Client: My target is a DUF1330 domain-containing protein from Gammaproteobacteria: MTAYVVVDNEVKNQKEYQKYLKLITPTVHKYSGRYLIRAGKIIYHDSKWVPERLVVIAFDNESLASKWVNSEELSHIHAMRRKYSKSRLIIIEGVTDSITGE

The starting design is an 80-residue minibinder: SNERRERVERRAEELLEAVEESEGEMSDDQMYQLMMIVNALIRMGEDEAVEELAEAFKEIDEELYEIIMTYFEFYAEANQ

In silico complex, binder last:
Amino acid sequence: MTAYVVVDNEVKNQKEYQKYLKLITPTVHKYSGRYLIRAGKIIYHDSKWVPERLVVIAFDNESLASKWVNSEELSHIHAMRRKYSKSRLIIIEGVTDSITGE
Amino acid sequence: SNERRERVERRAEELLEAVEESEGEMSDDQMYQLMMIVNALIRMGEDEAVEELAEAFKEIDEELYEIIMTYFEFYAEANQ
Repeated sequence: MTAYVVVDNEVKNQKEYQKYLKLITPTVHKYSGRYLIRAGKIIYHDSKWVPERLVVIAFDNESLASKWVNSEELSHIHAMRRKYSKSRLIIIEGVTDSITGE
Repeated sequence: SNERRERVERRAEELLEAVEESEGEMSDDQMYQLMMIVNALIRMGEDEAVEELAEAFKEIDEELYEIIMTYFEFYAEANQ
């Protein structure tokens, strides 16, 4: 089942956050992830939630997403994300395909 | 071990040469390799080697120097 990492980052230190982006970006593909949304322009909203930088990364399953989020190898890079932004991150399941509805 | 350190330092030299040949252009794979080398050096306590690597990349791209040194300093603070 496809899993998604959804990240909502409010940047606190733009210059250092850019260094974080340079470090984390290559790791996504290395961990078999794919950016689906990366700080895309918000086209519509009708609520108070208007994220500054919303990121969605798809992984083929939860185990792959968890490795990217929780690996010791990337731990200090993820810590930079948390220091240089007010960051909220979740891993969430995608919809079940009718084929896998087994 | 001394063999592990020498192997990591050789990988760093090979990466530096490859990036110099491409006139400072780094692929995502090369950037990932650089960070894995930096991580390895930090874990081995080779602080001077990290600084030397950052200085070598500074001649290619000052931003790379800043990225390596910011990461290194952050890593040191996180292990307080």

How does it sit?

Consultant: Its second and fourth helices lie against a helical surface of the target. In helix 2, Y32 rests on target T27 and K30, and M35 on target L23. In helix 4, I67, Y71, F74 and Y75 cover target residues including L23, H76, I77 and M80. Every structure and binding outcome here is computed rather than measured.

Client: Does M35F+I60L gain affinity?

Consultant: Yes, predicted affinity improves, making this the best design so far. Binder residue 35 trades target L23 for E73, L74 and I77, a largely nonpolar patch that plausibly suits a ring. A hydrogen bond and a salt bridge disappear elsewhere. Binder residue 60, in helix 3, makes no lasting contact, though its contribution cannot be separated.

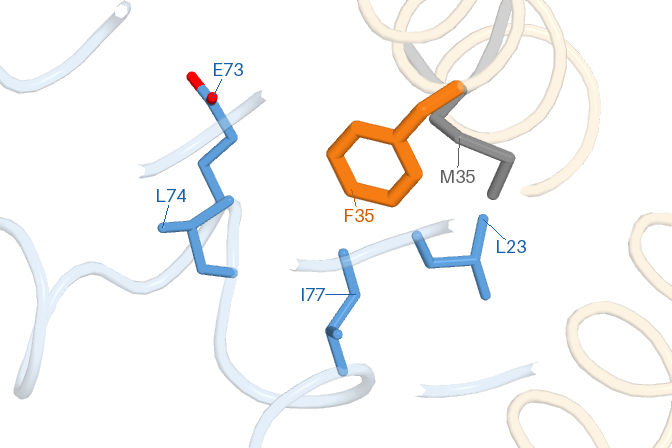
M35F near target L23, E73, L74 and I77, with the old side chain gray, the new orange and the target's residues blue. Dashes in these pictures mark polar contacts in a single prediction; the description keeps to bonds found in a majority of the models.

Client: Could adding D29E+E66R weaken the interaction?

Consultant: Yes, it likely does, so neither is kept. Lengthening the binder's D29, in helix 2, loses its salt bridge to target K30. Its R66, in helix 4, only grazes target K19, as glutamate did, but brings positive charge near lysine.

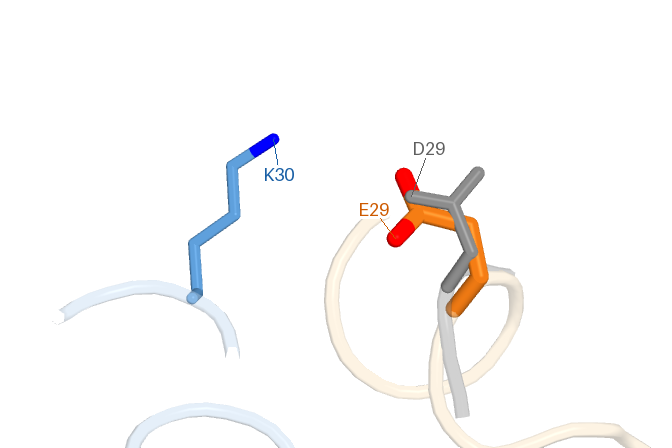
D29E beside target K30.

Client: How does F35Y+Y71R affect recognition?

Consultant: Predicted recognition suffers badly, with no reliable binding arrangement. The original rings cover target L23, L74 and I77, which may tolerate a new hydroxyl or charge poorly.

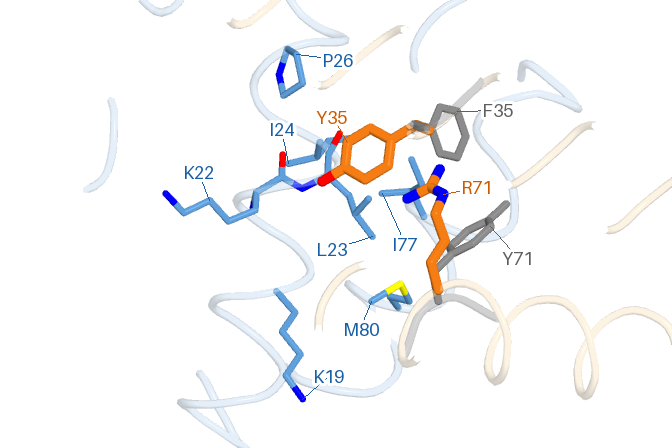
F35Y+Y71R overlaid on the earlier design's pose, near target L23, I77 and M80.

Client: Does E66R+N79Q raise affinity?

Consultant: No, predicted affinity falls. Near the binder's end, glutamine loses N79's hydrogen bond to target H76, while R66 again just brushes target K19. Both variants with R66 fare worse, suggesting unfavorable charge.

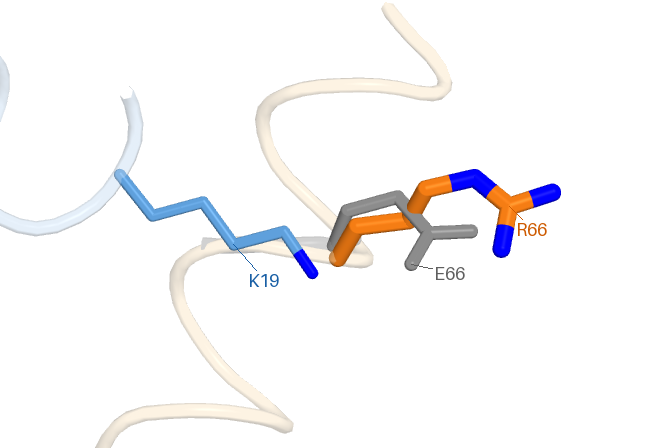
E66R beside target K19.

Client: Could I67L+F74V+A76M weaken binding?

Consultant: Unlikely; modelled binding strengthens, and this becomes the best design so far. All three lie in helix 4. L67 keeps target K19 and L23 but leaves K22; V74 keeps target A79 and M80 but leaves K83; M76, like alanine, has no lasting contact. The binder's E63 regains its salt bridge to target K22, and its T70 reaches target Y84, so the helix may seat better.

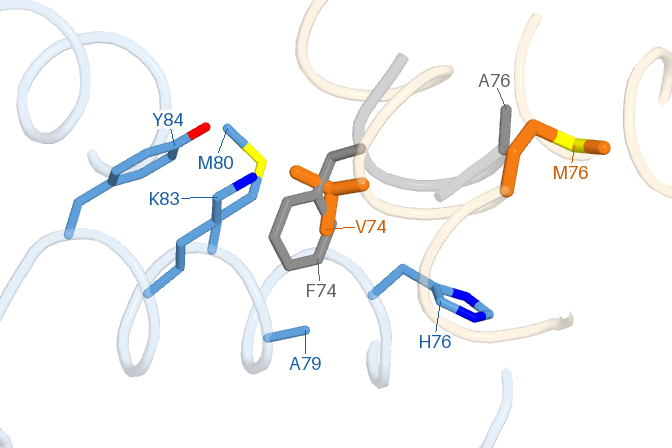
F74V+A76M near target H76, A79, M80, K83 and Y84.

Client: What does Y32F+M36T do to recognition?

Consultant: Predicted recognition improves, so both carry forward. The binder's F32 still covers target P26, T27 and K30 but loses the hydrogen bond to target E73. Its residue 36 only skims that glutamate, before and after. These contacts don't explain the gain.

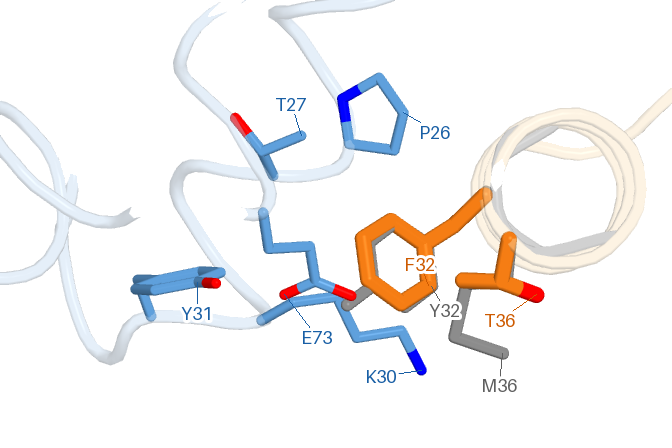
Y32F+M36T near target P26, T27, K30 and E73.

Client: Is D29E+E63M an affinity gain?

Consultant: No, computed affinity drops sharply. The binder's E29 keeps the salt bridge to target K30 this time, while M63 replaces charge pairing with packing against target K22, which binder L67 also touches. Losing that pairing may cost something, but the earlier D29E variant also suffers.

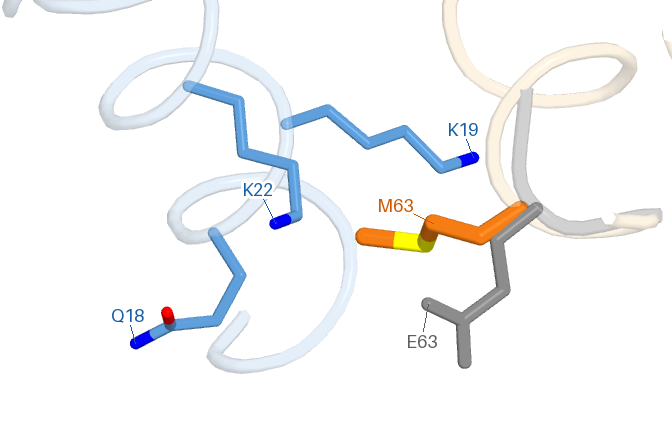
E63M near target Q18, K19 and K22.

Client: Could D28S+Y71H+Y75S loosen the interaction?

Consultant: Yes, it likely weakens greatly, and no convincing pose emerges. Binder D28 rests on target P26, Y71 spans target L23, H76, I77 and M80, and Y75 meets target H76. Smaller side chains probably cover these poorly.

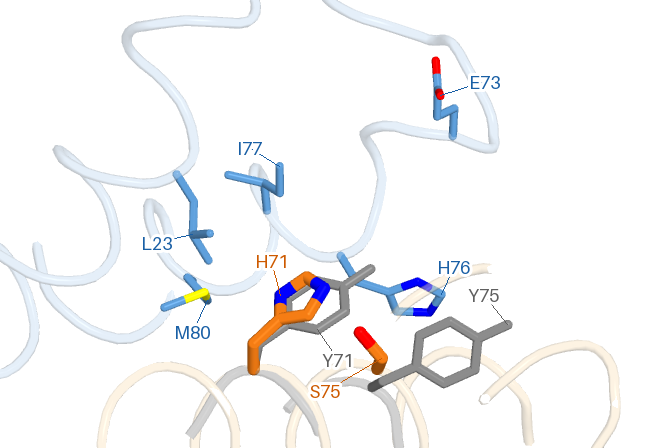
Y71H+Y75S overlaid on the earlier design's pose, near target L23, H76, I77 and M80.

Client: How is recognition with F35Y+Y75F?

Consultant: It is predicted to suffer greatly. Binder Y35 hydrogen-bonds to the backbone of target E73 but loses target L74, and binder Y71 loses target I77. F75 still meets target H76. The new bond seemingly cannot repay the disturbed packing.

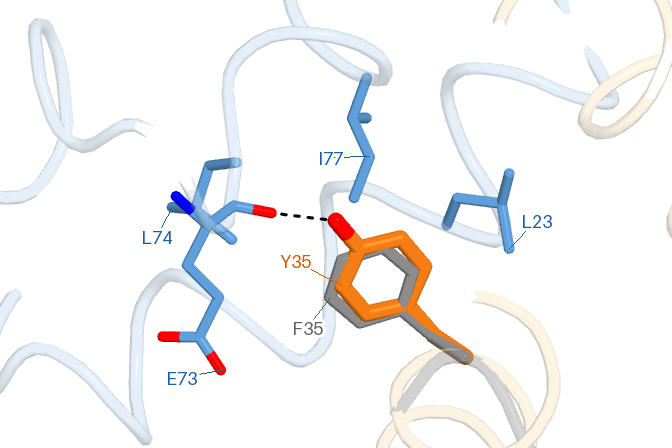
F35Y near target L23, E73, L74 and I77.

Client: Does F32K+F35Y+L67I increase affinity?

Consultant: No, predicted affinity plunges, leaving no dependable pose. Binder K32 replaces the ring beside target K30 with a like charge, and Y35 again brings a hydroxyl to nonpolar surface. Either could outweigh the subtler reshaping of binder L67.

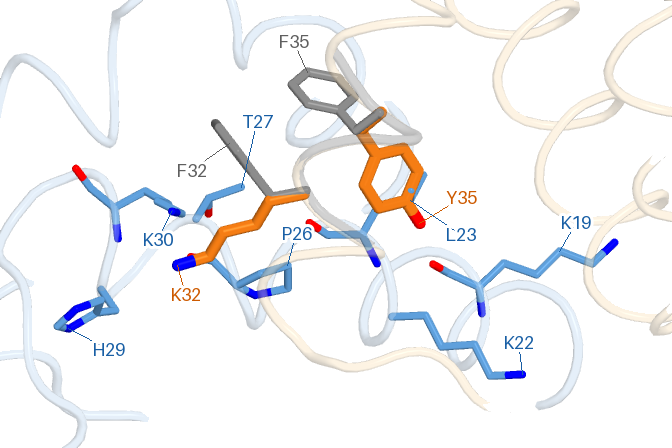
F32K+F35Y overlaid on the earlier design's pose, near target L23, P26, T27 and K30.

Client: Could E66D+L67I weaken binding?

Consultant: Unlikely; predicted binding stays similar, and neither is adopted. Binder E66 now pairs with target K15, whereas the shorter aspartate merely grazes target K19. Binder I67 adds target K22 to K19 and L23, perhaps compensating.

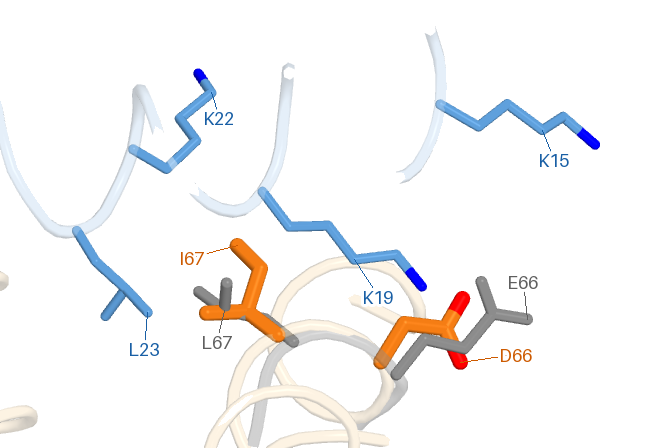
E66D+L67I near target K15, K19, K22 and L23.

Client: What happens to recognition with F35Y+Y75L?

Consultant: Modelled recognition deteriorates severely, without a trustworthy pose. Both the binder's F35, on target L74 and I77, and its Y75, on target H76, are replaced. Tyrosine at 35 is a recurring suspect, though never changed alone.

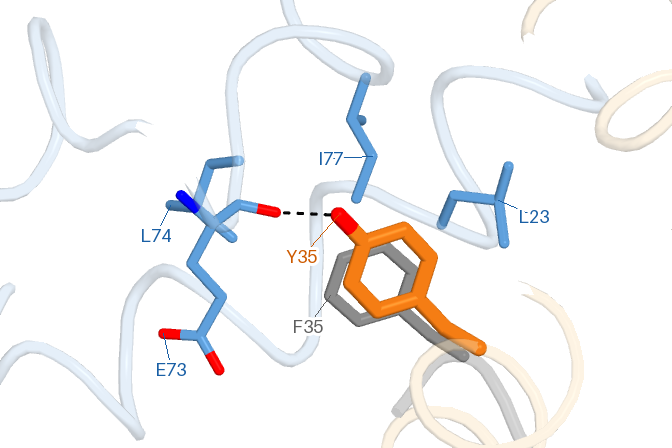
F35Y beside target L23, E73, L74 and I77.

Client: Does F32N+V74I+Y75N improve affinity?

Consultant: No, predicted affinity falls steeply, and placement becomes uncertain. Small polar asparagines replace the binder's rings over target P26 and H76, probably sacrificing packing. Any effect of enlarging binder V74, beside target A79 and M80, is obscured.

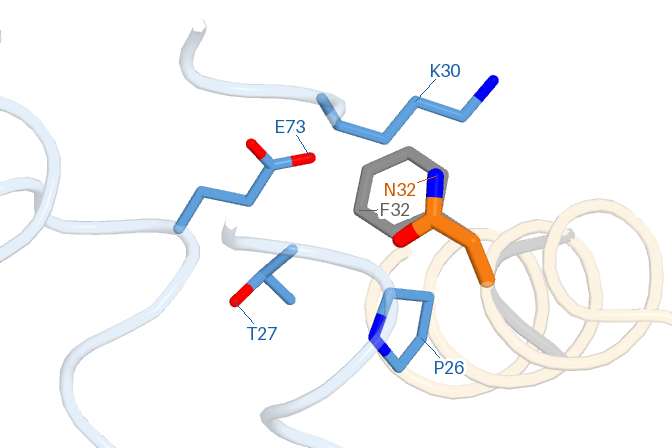
F32N overlaid on the earlier design's pose, near target P26, T27, K30 and E73.

Client: Could D28E+A78E weaken the interaction?

Consultant: Unlikely; it is expected to stay similar, so neither is kept. Binder residue 28 still rests on target P26. Binder E78 reaches target H76 and A79, where alanine hardly touched H76, but binder V74 loses A79, possibly an even trade.

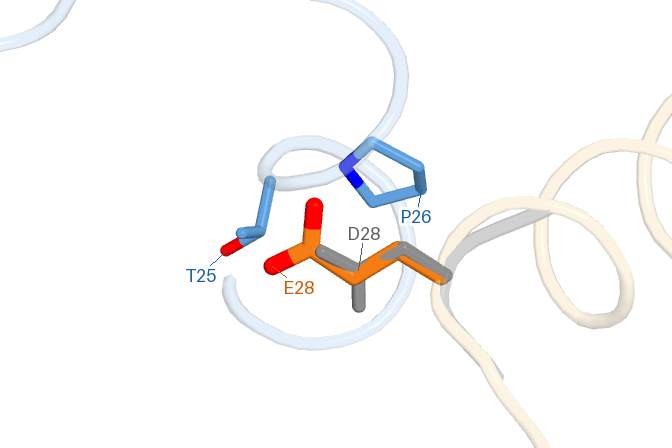
D28E beside target T25 and P26.

Client: How does F32Y+A56G+L67I change recognition?

Consultant: Predicted recognition looks essentially the same, and the best design so far stands. Binder Y32 restores the hydrogen bond to target E73, and I67 adds target K22, while binder E63 loses its bridge there. Residue 56, in the binder's helix 3, stays off the interface. Either ring seems acceptable at 32.

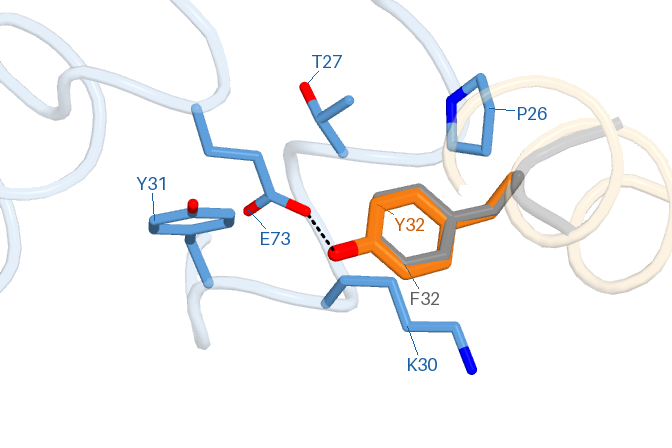
F32Y near target P26, T27, K30 and E73.

Client: Is N2E+F35A a gain in affinity?

Consultant: No, computed affinity collapses, with no credible pose. Binder N2, in helix 1, has no lasting target contact, so the likelier cause is removing the ring from target E73, L74 and I77.

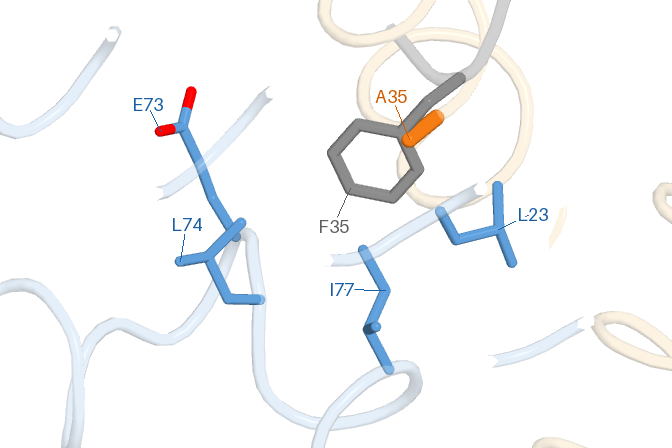
F35A near target L23, E73, L74 and I77.

Client: Could E63Y+N79S weaken binding?

Consultant: Unlikely; modelled binding stays similar, so neither carries forward. Binder Y63 gives up the salt bridge but lies against target K19 and K22, hydrogen-bonding to K19's backbone. Binder L67 and V74 gain target K22 and Y84, respectively, while binder residue 79 still only grazes target H76. The bridge seems replaceable.

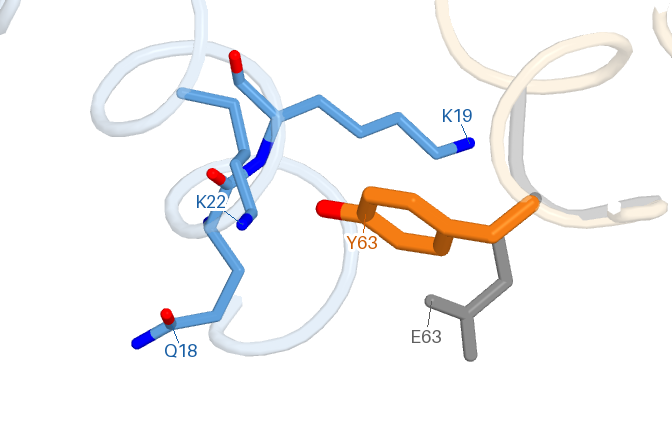
E63Y near target Q18, K19 and K22.

Client: What does D28S+F35L mean for recognition?

Consultant: Predicted recognition suffers greatly. Binder S28 retains target P26, but L35 keeps only target I77, losing E73 and L74, and binder F32 shifts from target P26 to Y31. Hydrophobicity alone seems insufficient at 35, though serine may share the blame.

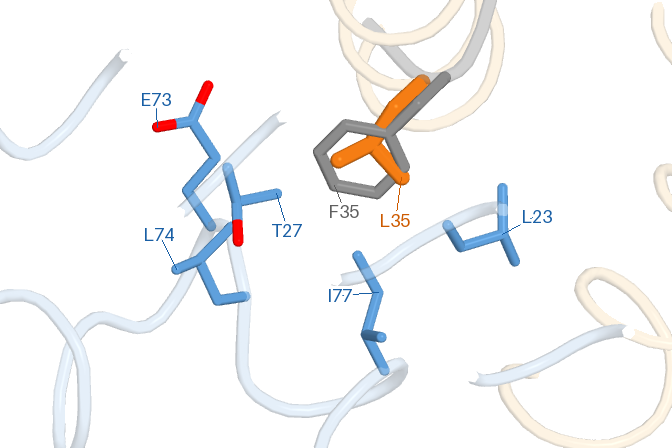
F35L near target L23, T27, E73, L74 and I77.

Client: Which design is best overall?

Consultant: The one with Y32F+M35F+M36T+I60L+I67L+F74V+A76M, predicted to bind far better than the start, with a confidently modelled interface: SNERRERVERRAEELLEAVEESEGEMSDDQMFQLFTIVNALIRMGEDEAVEELAEAFKELDEELYELIMTYFEVYMEANQ

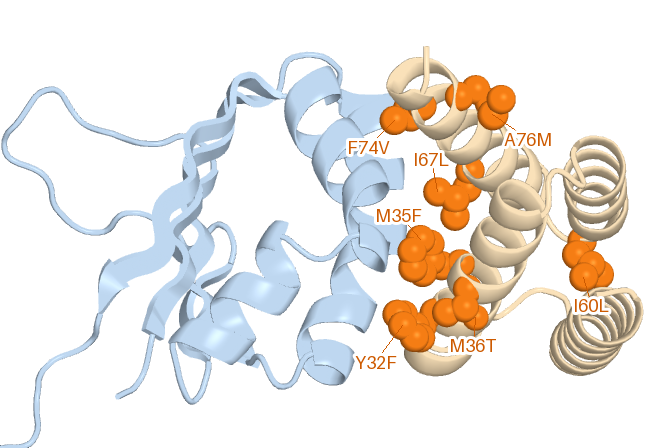
The final complex, with the target pale blue, the binder pale orange and side chains that differ from the start as orange spheres.

Client: What does this target want from a binder?

Consultant: The predictions favor an aromatic center, though mutations always come in groups, so individual roles are inferred. On the binder, keep phenylalanine at 35 against target E73, L74 and I77; phenylalanine or tyrosine at 32 over target P26, T27 and K30; Y71 across target L23, H76, I77 and M80; and Y75 on target H76. Leucine or isoleucine suits binder position 67, and valine suffices at 74.

Around this center, the binder's D29, E63, E66 and E77 pair with target K30, K22, K15 and K83, respectively, and its R43 with target E72, although some bridges appear dispensable. The predictions disfavor variants with tyrosine, leucine or alanine at binder position 35, replacements for Y71 or Y75, glutamate at 29, or positive charge at 32 or 66, near the target's lysines.